# Shaping a minibinder for the LeuA allosteric domain

The target is the allosteric (dimerisation) domain-containing protein of the 2-isopropylmalate synthase LeuA type, from Chitinophagaceae. The minibinder has 93 residues.

Target sequence: MKNSYLMHIDEQTTQGIPLEDISFLSSFKANLLEELLEEISVVEVTLSNPGSNEVAALIKVGAQSGEYTGYSVAIRWEAAIAKAFESIRYHIDLIANSPVKENIN

Starting binder: SEKITEEELKNIGDSKNPEKLRSLLIRAVKNGDKEALEKIINKILRLVQDPDSELMYALKGLYEIVGMEEKDEKKIEKLATRAVNAFAKIMSQ

The predicted pose of the binder on its target:
């Protein structure tokens, strides 16, 4: 997979999830964000344990338009990452759909 | 070795026939078509918002094989079947 951005992974869980597996899923999820964001330059993925048996995923994406943060907690690390990326997509969609109720050109 | 069409890629999420998805995965990997495989994986991961380890194992395995000069066709078929089964299970929930 060819990426034009740097991916930084900070795996802090007790599970010791392989970095290659985190990178594979995160790269495809980040590439889906390129449909909405131009010039992604950096993707930061942090996995940690917020309590017993849960994984927290903190995703930071740096793009031309700014920095975006997503956060989720789940039992499975794959779900935590996926939901954190979806949180970012949701916030971007909200911004795109919110600002123009009565704007007249 | 048949080339994957844009219409086949567009219909991934609409098909109730898992064999069509399995065939797409096998063809992309056997042809060494990394770009097509990436598009298929993108479509799957757009539809699956809660992936599990079984799906990710199968997709990653296919992705590793697609770039190899010699391809184990039996392994491709096995991993494609696993990917489709995992995908269908998630989507039935």
């Amino acid at each position: 997979m060819k990426n034009s951005y740097l991916m930084h992974i900070d795996e802090q869980t007790t599970q010791g999830i392989p970095l290659e597996d985190i990178s594979f899923l995160s790269s495809f999820k980040a590439n889906l964000l390129e449909e909405l964001l131009e010039e992604i330059s950096v993707v930061e993925v942090t996995l940690s344990n917020p309590g017993s048996n849960e994984v927290a995923a903190l995703i930071k994406v740096g793009a031309q338009s700014g920095e975006y943060t997503g956060y989720s907690v789940a039992i499975r690390w794959e779900a935590a990452i996926a939901k954190a990326f979806e949180s970012i997509r949701y916030h971007i969609d909200l911004i795109a759909n919110s600002p123009v109720k009565e704007n007249i050109n | 070795s048949e080339k994957i069409t844009e219409e086949e890629l567009k219909n991934i999420g609409d098909s109730k026939n898992p064999e069509k998805l399995r065939s797409l995965l096998i063809r992309a990997v056997k042809n060494g078509d990394k770009e097509a495989l990436e598009k298929i994986i993108n479509k799957i991961l757009r539809l699956v918002q809660d992936p599990d380890s079984e799906l990710m194992y199968a997709l990653k395995g296919l992705y590793e094989i697609v770039g190899m000069e010699e391809k184990d066709e039996k392994k491709i078929e096995k991993l494609a079947t696993r990917a489709v089964n995992a995908f269908a299970k998630i989507m039935s929930q």

The target's site is mostly helical, with hydrophobic F24, L25, F28, L32 and W77, acidic E20, D21, E35, E78 and E86, and basic K29 and R76. All structures and outcomes here are computed, with no experimental confirmation. Each design makes replacements in the current lead, initially the starting binder, and is compared with it.

1. Binder E38 touches target F28, P51 touches target L25, E78 and A82, and L59 touches target F24. Does E38P+P51I+L59Y strengthen or weaken the complex? Result: It greatly weakens the predicted complex, leaving no reliable pose. Proline may disrupt the binder's third helix, though any of the replacements could be responsible.

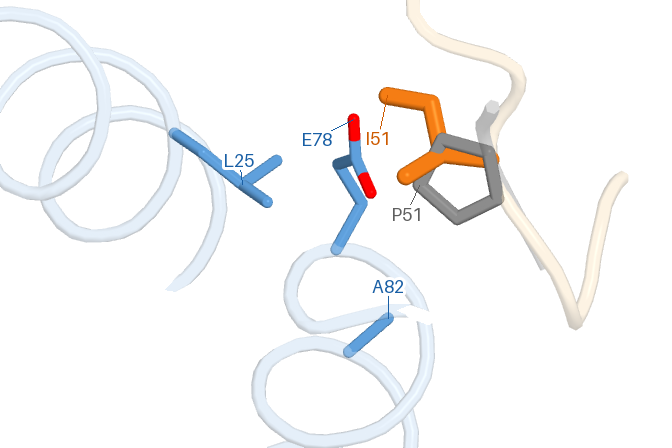
P51I beside target L25, E78 and A82, with the old side chain gray, the new one orange and target residues blue. In every panel, a dashed line is a polar contact in that particular model; some don't hold up in repeat predictions, and the text doesn't count them.

2. Binder L45 rests against target F28, while I65 has no steady contact. What would you expect L45F+I65S to do to binding? Result: Probably nothing, as the prediction barely moves. F45 additionally reaches target F24 and L25, but binder P51 loses target E78 and A82, perhaps offsetting the gain.

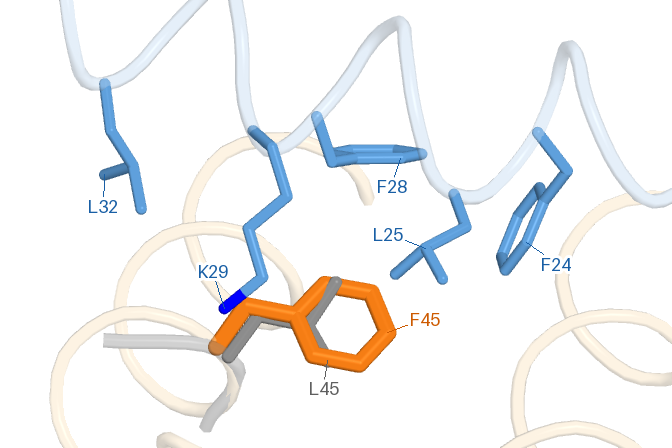
L45F among target F24, L25 and F28.

3. Binder Q49 touches target E86, P51 lies against target L25, and K60 pairs with target E20 and D21. Is Q49R+P51F+K60Y beneficial? Result: No, it is predicted to be highly detrimental, with no dependable pose. Both designs replacing P51 fare badly, suggesting that proline shapes this loop, although neither isolates it.

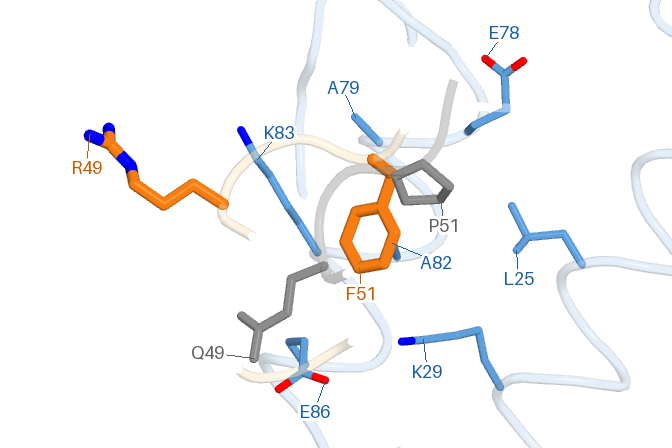
P51F+Q49R near target L25, E78, A82 and E86.

4. Binder R46 touches target L32 and pairs with target E35, while Y57 has no steady contact. Could R46K+Y57R weaken the interaction? Result: Unlikely; predicted binding improves, and this becomes the current lead. K46 keeps the same partners and R57 finds no steady one, so the contacts do not explain the gain.

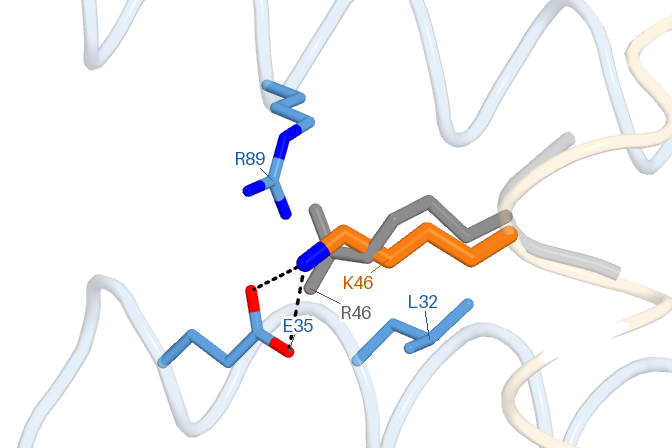
R46K near target L32, E35 and R89.

5. Binder L45 touches target F28, M56 touches target F24 and L25, and K60 forms a salt bridge with target D21. Does L45F+M56I+K60L strengthen or weaken the complex? Result: It strengthens the modelled complex and becomes the current lead. F45 spans target F24, L25 and F28, I56 meets target L25, W77 and E78, and L60 lies against target E20, D21 and F24. Binder R57 takes over the bridge to D21. Broader hydrophobic packing plausibly helps, but the credit belongs to the set.

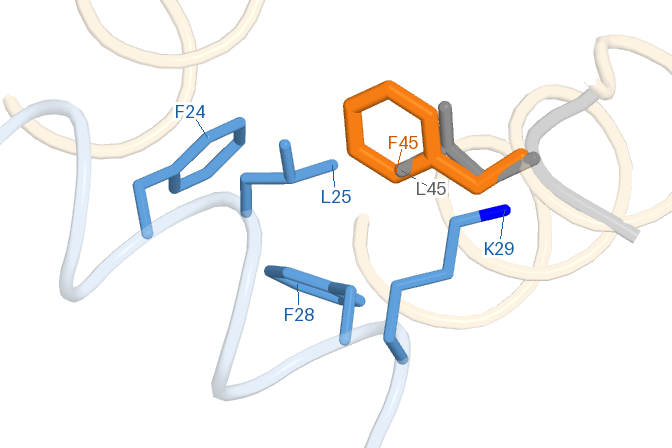
L45F beside target F24, L25, F28 and K29.

6. Binder E38 contacts target M1 and F28, D52 grazes target R76 and E78, and L60 touches target E20, D21 and F24. What might E38R+D52E+L60K do to binding? Result: Probably nothing; the prediction is similar and the lead stays. R38 adds target N3, E52 remains peripheral, and K60 pairs with target D21. Position 60 seems to accept either leucine or lysine, both of which offer a nonpolar stretch for packing.

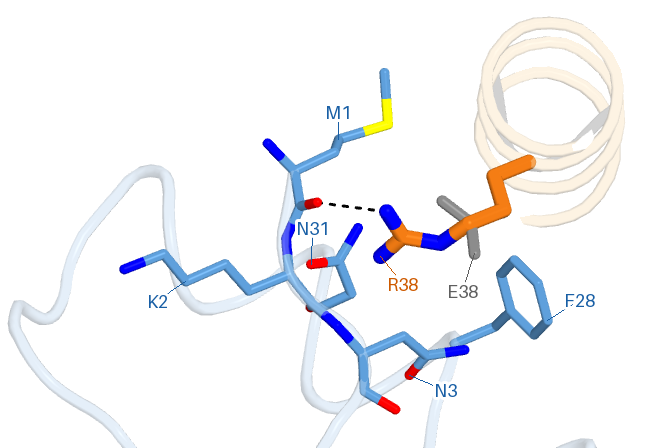
E38R near target M1, N3 and F28.

7. Binder L59 touches target F24, and Y63 touches target F24 and F28. Can L59K+Y63F be regarded as beneficial? Result: No, predicted binding falls sharply and no trustworthy pose emerges. Burying a charge against F24 is a likely cost, though losing the tyrosine hydroxyl may also matter.

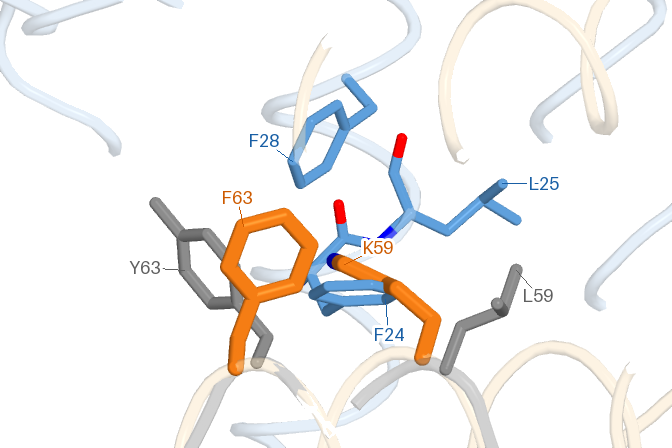
Y63F+L59K laid onto the earlier design's pose, beside target F24, L25 and F28.

8. Binder R57 pairs with target D21, and L60 sits against target E20, D21 and F24. Could R57K+L60W weaken the interaction? Result: Yes, the predicted loss is large, and the pose becomes uncertain. Since lysine preserves the charge at 57, crowding by tryptophan is the likelier explanation.

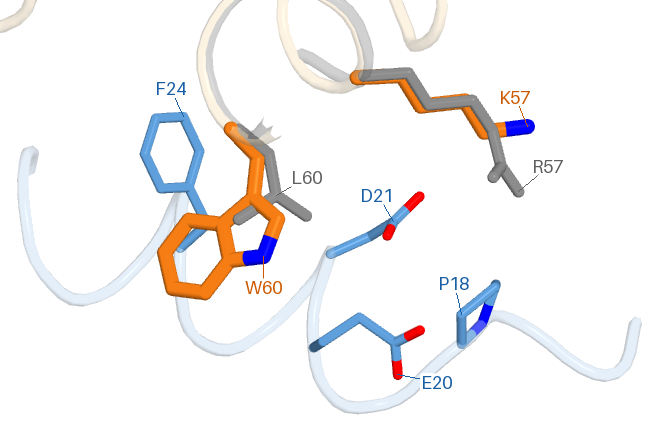
L60W+R57K laid onto the earlier design's pose, near target E20, D21 and F24.

9. Binder E38 contacts target M1 and F28, while F45 nestles among target F24, L25 and F28. Does E38W+F45Y strengthen or weaken the complex? Result: It weakens the computed complex severely, with no credible placement. A hydroxyl may suit that hydrophobic patch poorly, or tryptophan may be too bulky at 38.

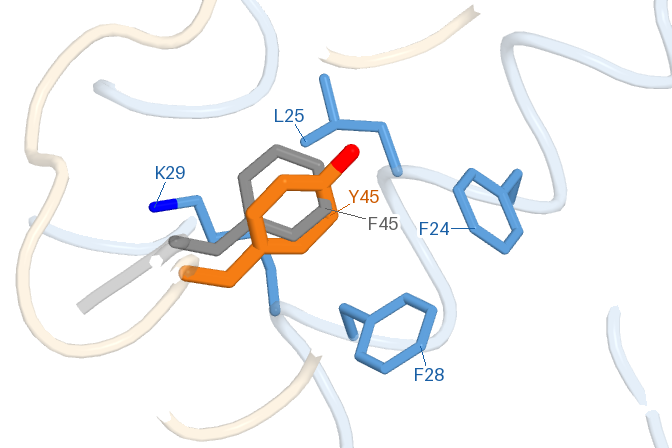
F45Y among target F24, L25 and F28.

10. Binder D52 only brushes target R76 and E78, and E64 has no steady contact. What would you expect from D52N+E64K? Result: Probably stronger binding, by the prediction, and this becomes the current lead. K64 forms a salt bridge with target E20, binder S53 gains a hydrogen bond to target E78, and binder P51 regains target A82. N52 stays peripheral. Both replacements remove negative charge near target acids, which may explain their joint benefit.

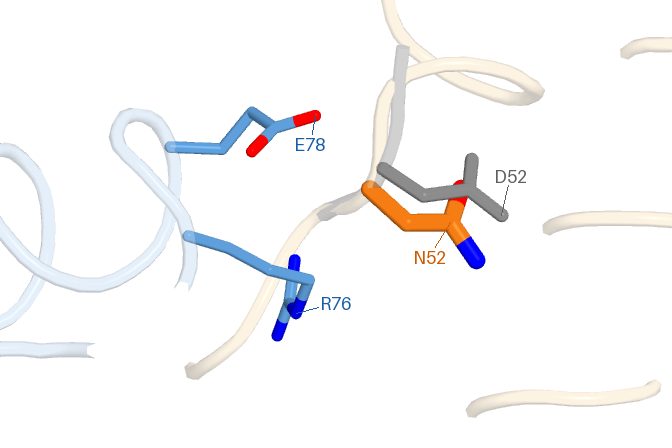
D52N near target R76 and E78.

11. Binder I41 touches target F24 and F28, and R57 pairs with target D21. Is I41V+R57Q beneficial? Result: No, it is predicted to be inconsequential. The smaller V41 still reaches both rings, while Q57 hardly meets D21, suggesting that this salt bridge is dispensable.

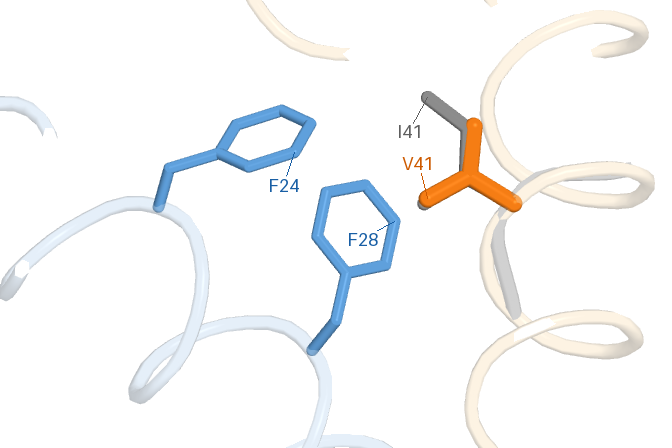
I41V beside target F24 and F28.

12. Binder Q49 skims target K29, A82 and E86, and S53 hydrogen-bonds to target E78. Could Q49P+S53E weaken the interaction? Result: Unlikely; predicted binding stays similar. P49 makes a backbone hydrogen bond to target K29 as binder F45 and V48 lose theirs. E53 bonds to target W77 but sits near acidic target D21 and E78, so gains and losses may cancel.

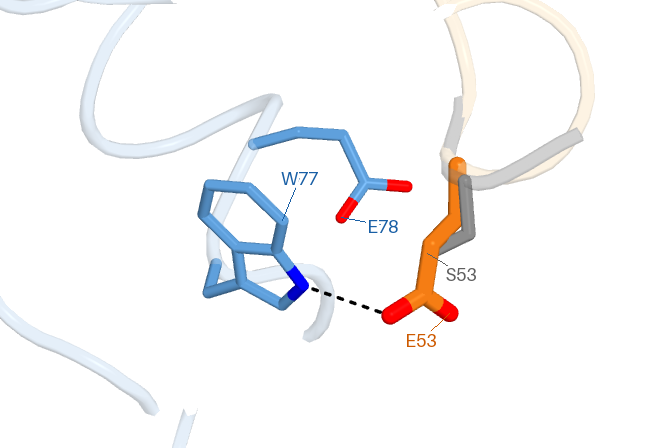
S53E beside target W77 and E78.

13. Binder L59 touches target F24, and K64 pairs with target E20. Does L59W+K64R strengthen or weaken the complex? Result: It does neither in the model. W59 keeps the contact with F24 and R64 keeps the salt bridge, so both positions appear to tolerate larger side chains of similar character.

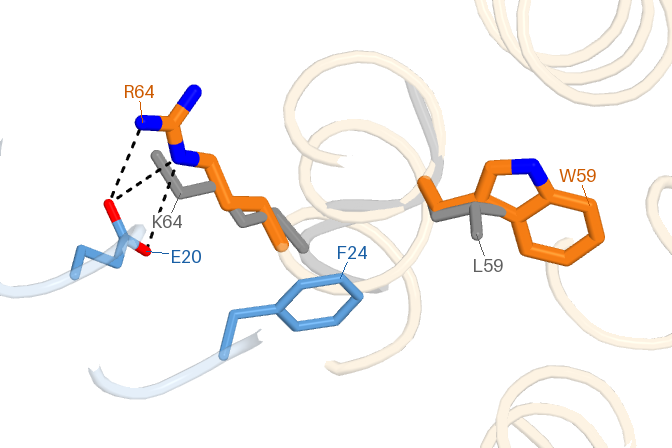
K64R+L59W near target E20 and F24.

14. Binder Q49 lightly touches target K29, A82 and E86, S53 bonds to target E78, and K75 has no steady contact. What might Q49P+S53E+K75E do to binding? Result: Probably nothing, with the prediction again level. The contacts largely repeat design 12, and E75 finds no steady partner, which may be why its charge reversal goes unnoticed.

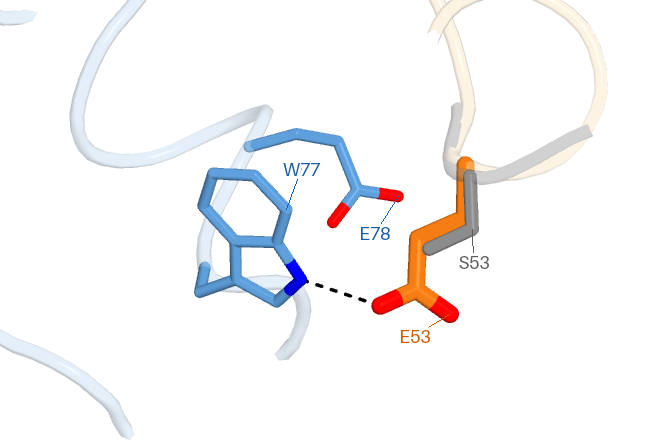
S53E near target W77 and E78.

15. Binder I41 lies against target F24 and F28, and R57 bridges to target D21. Can I41V+R57E be regarded as beneficial? Result: No, it makes little predicted difference. V41 retains both contacts, and E57 is tolerated despite facing the like charge of D21. Together with design 11, this suggests that charge at 57 matters little in this lead.

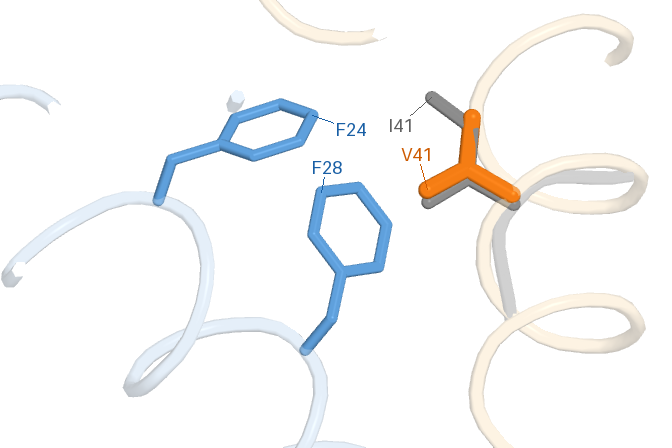
I41V against target F24 and F28.

16. Binder K46 touches target L32 and pairs with target E35, while L59 touches target F24. Could K46Q+L59N weaken the interaction? Result: Yes, predicted binding is weaker. Q46 keeps L32 but loses the salt bridge, and N59 puts a polar amide against F24. Either could account for the decline.

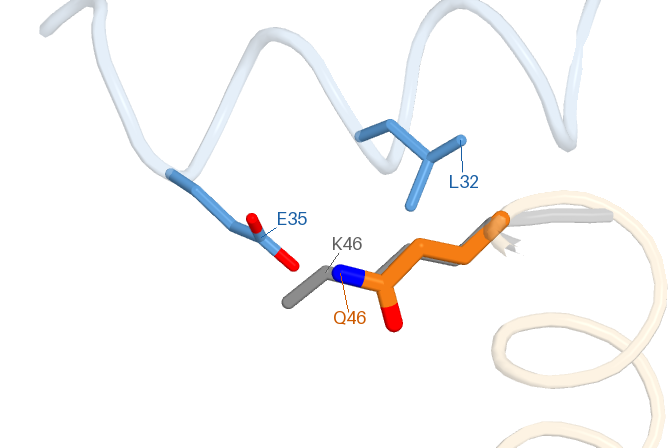
K46Q near target L32 and E35.

The best overall is design 10, carrying L45F+R46K+D52N+M56I+Y57R+K60L+E64K. Its modelled interface is confident, and its predicted binding is far better than the starting binder's.

Final binder: SEKITEEELKNIGDSKNPEKLRSLLIRAVKNGDKEALEKIINKIFKLVQDPNSELIRALLGLYKIVGMEEKDEKKIEKLATRAVNAFAKIMSQ

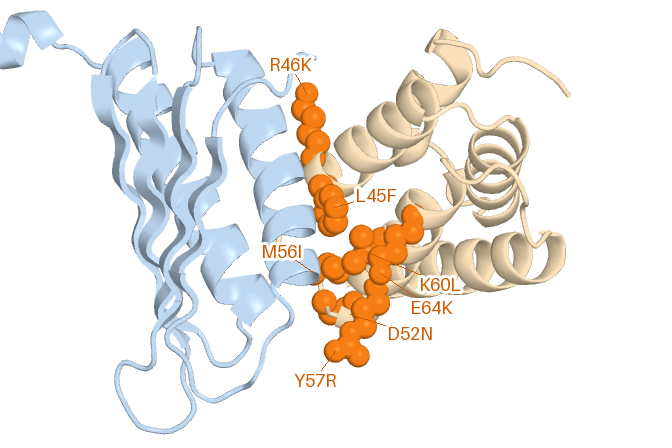
The whole final complex, with the target pale blue, the binder pale orange and side chains that differ from the start as orange spheres.

## What this target wants

The predictions favor a hydrophobic core over target F24, L25 and F28, supplied by binder I41, F45, I56, L59, L60 and Y63. Valine is tolerated at 41, tryptophan at 59 and lysine at 60. In the binder's loop, they favor keeping P51 against target L25 and A82, with D50 pairing with target R76 and S53 bonding to target E78.

Around that core, the predictions favor positive side chains at binder 46 and 64, facing target E35 and E20, and a neutral residue at 52, although each was changed alongside another position. Binder 49, 53 and 57 appear more forgiving.

The replacements to treat warily are those found in designs predicted to bind worse: proline or tryptophan at 38, tyrosine at 45, loss of the charge at 46, loss of P51, lysine, asparagine or tyrosine at 59, large aromatics at 60 and phenylalanine at 63. None was tried alone, so these remain suspects rather than established causes.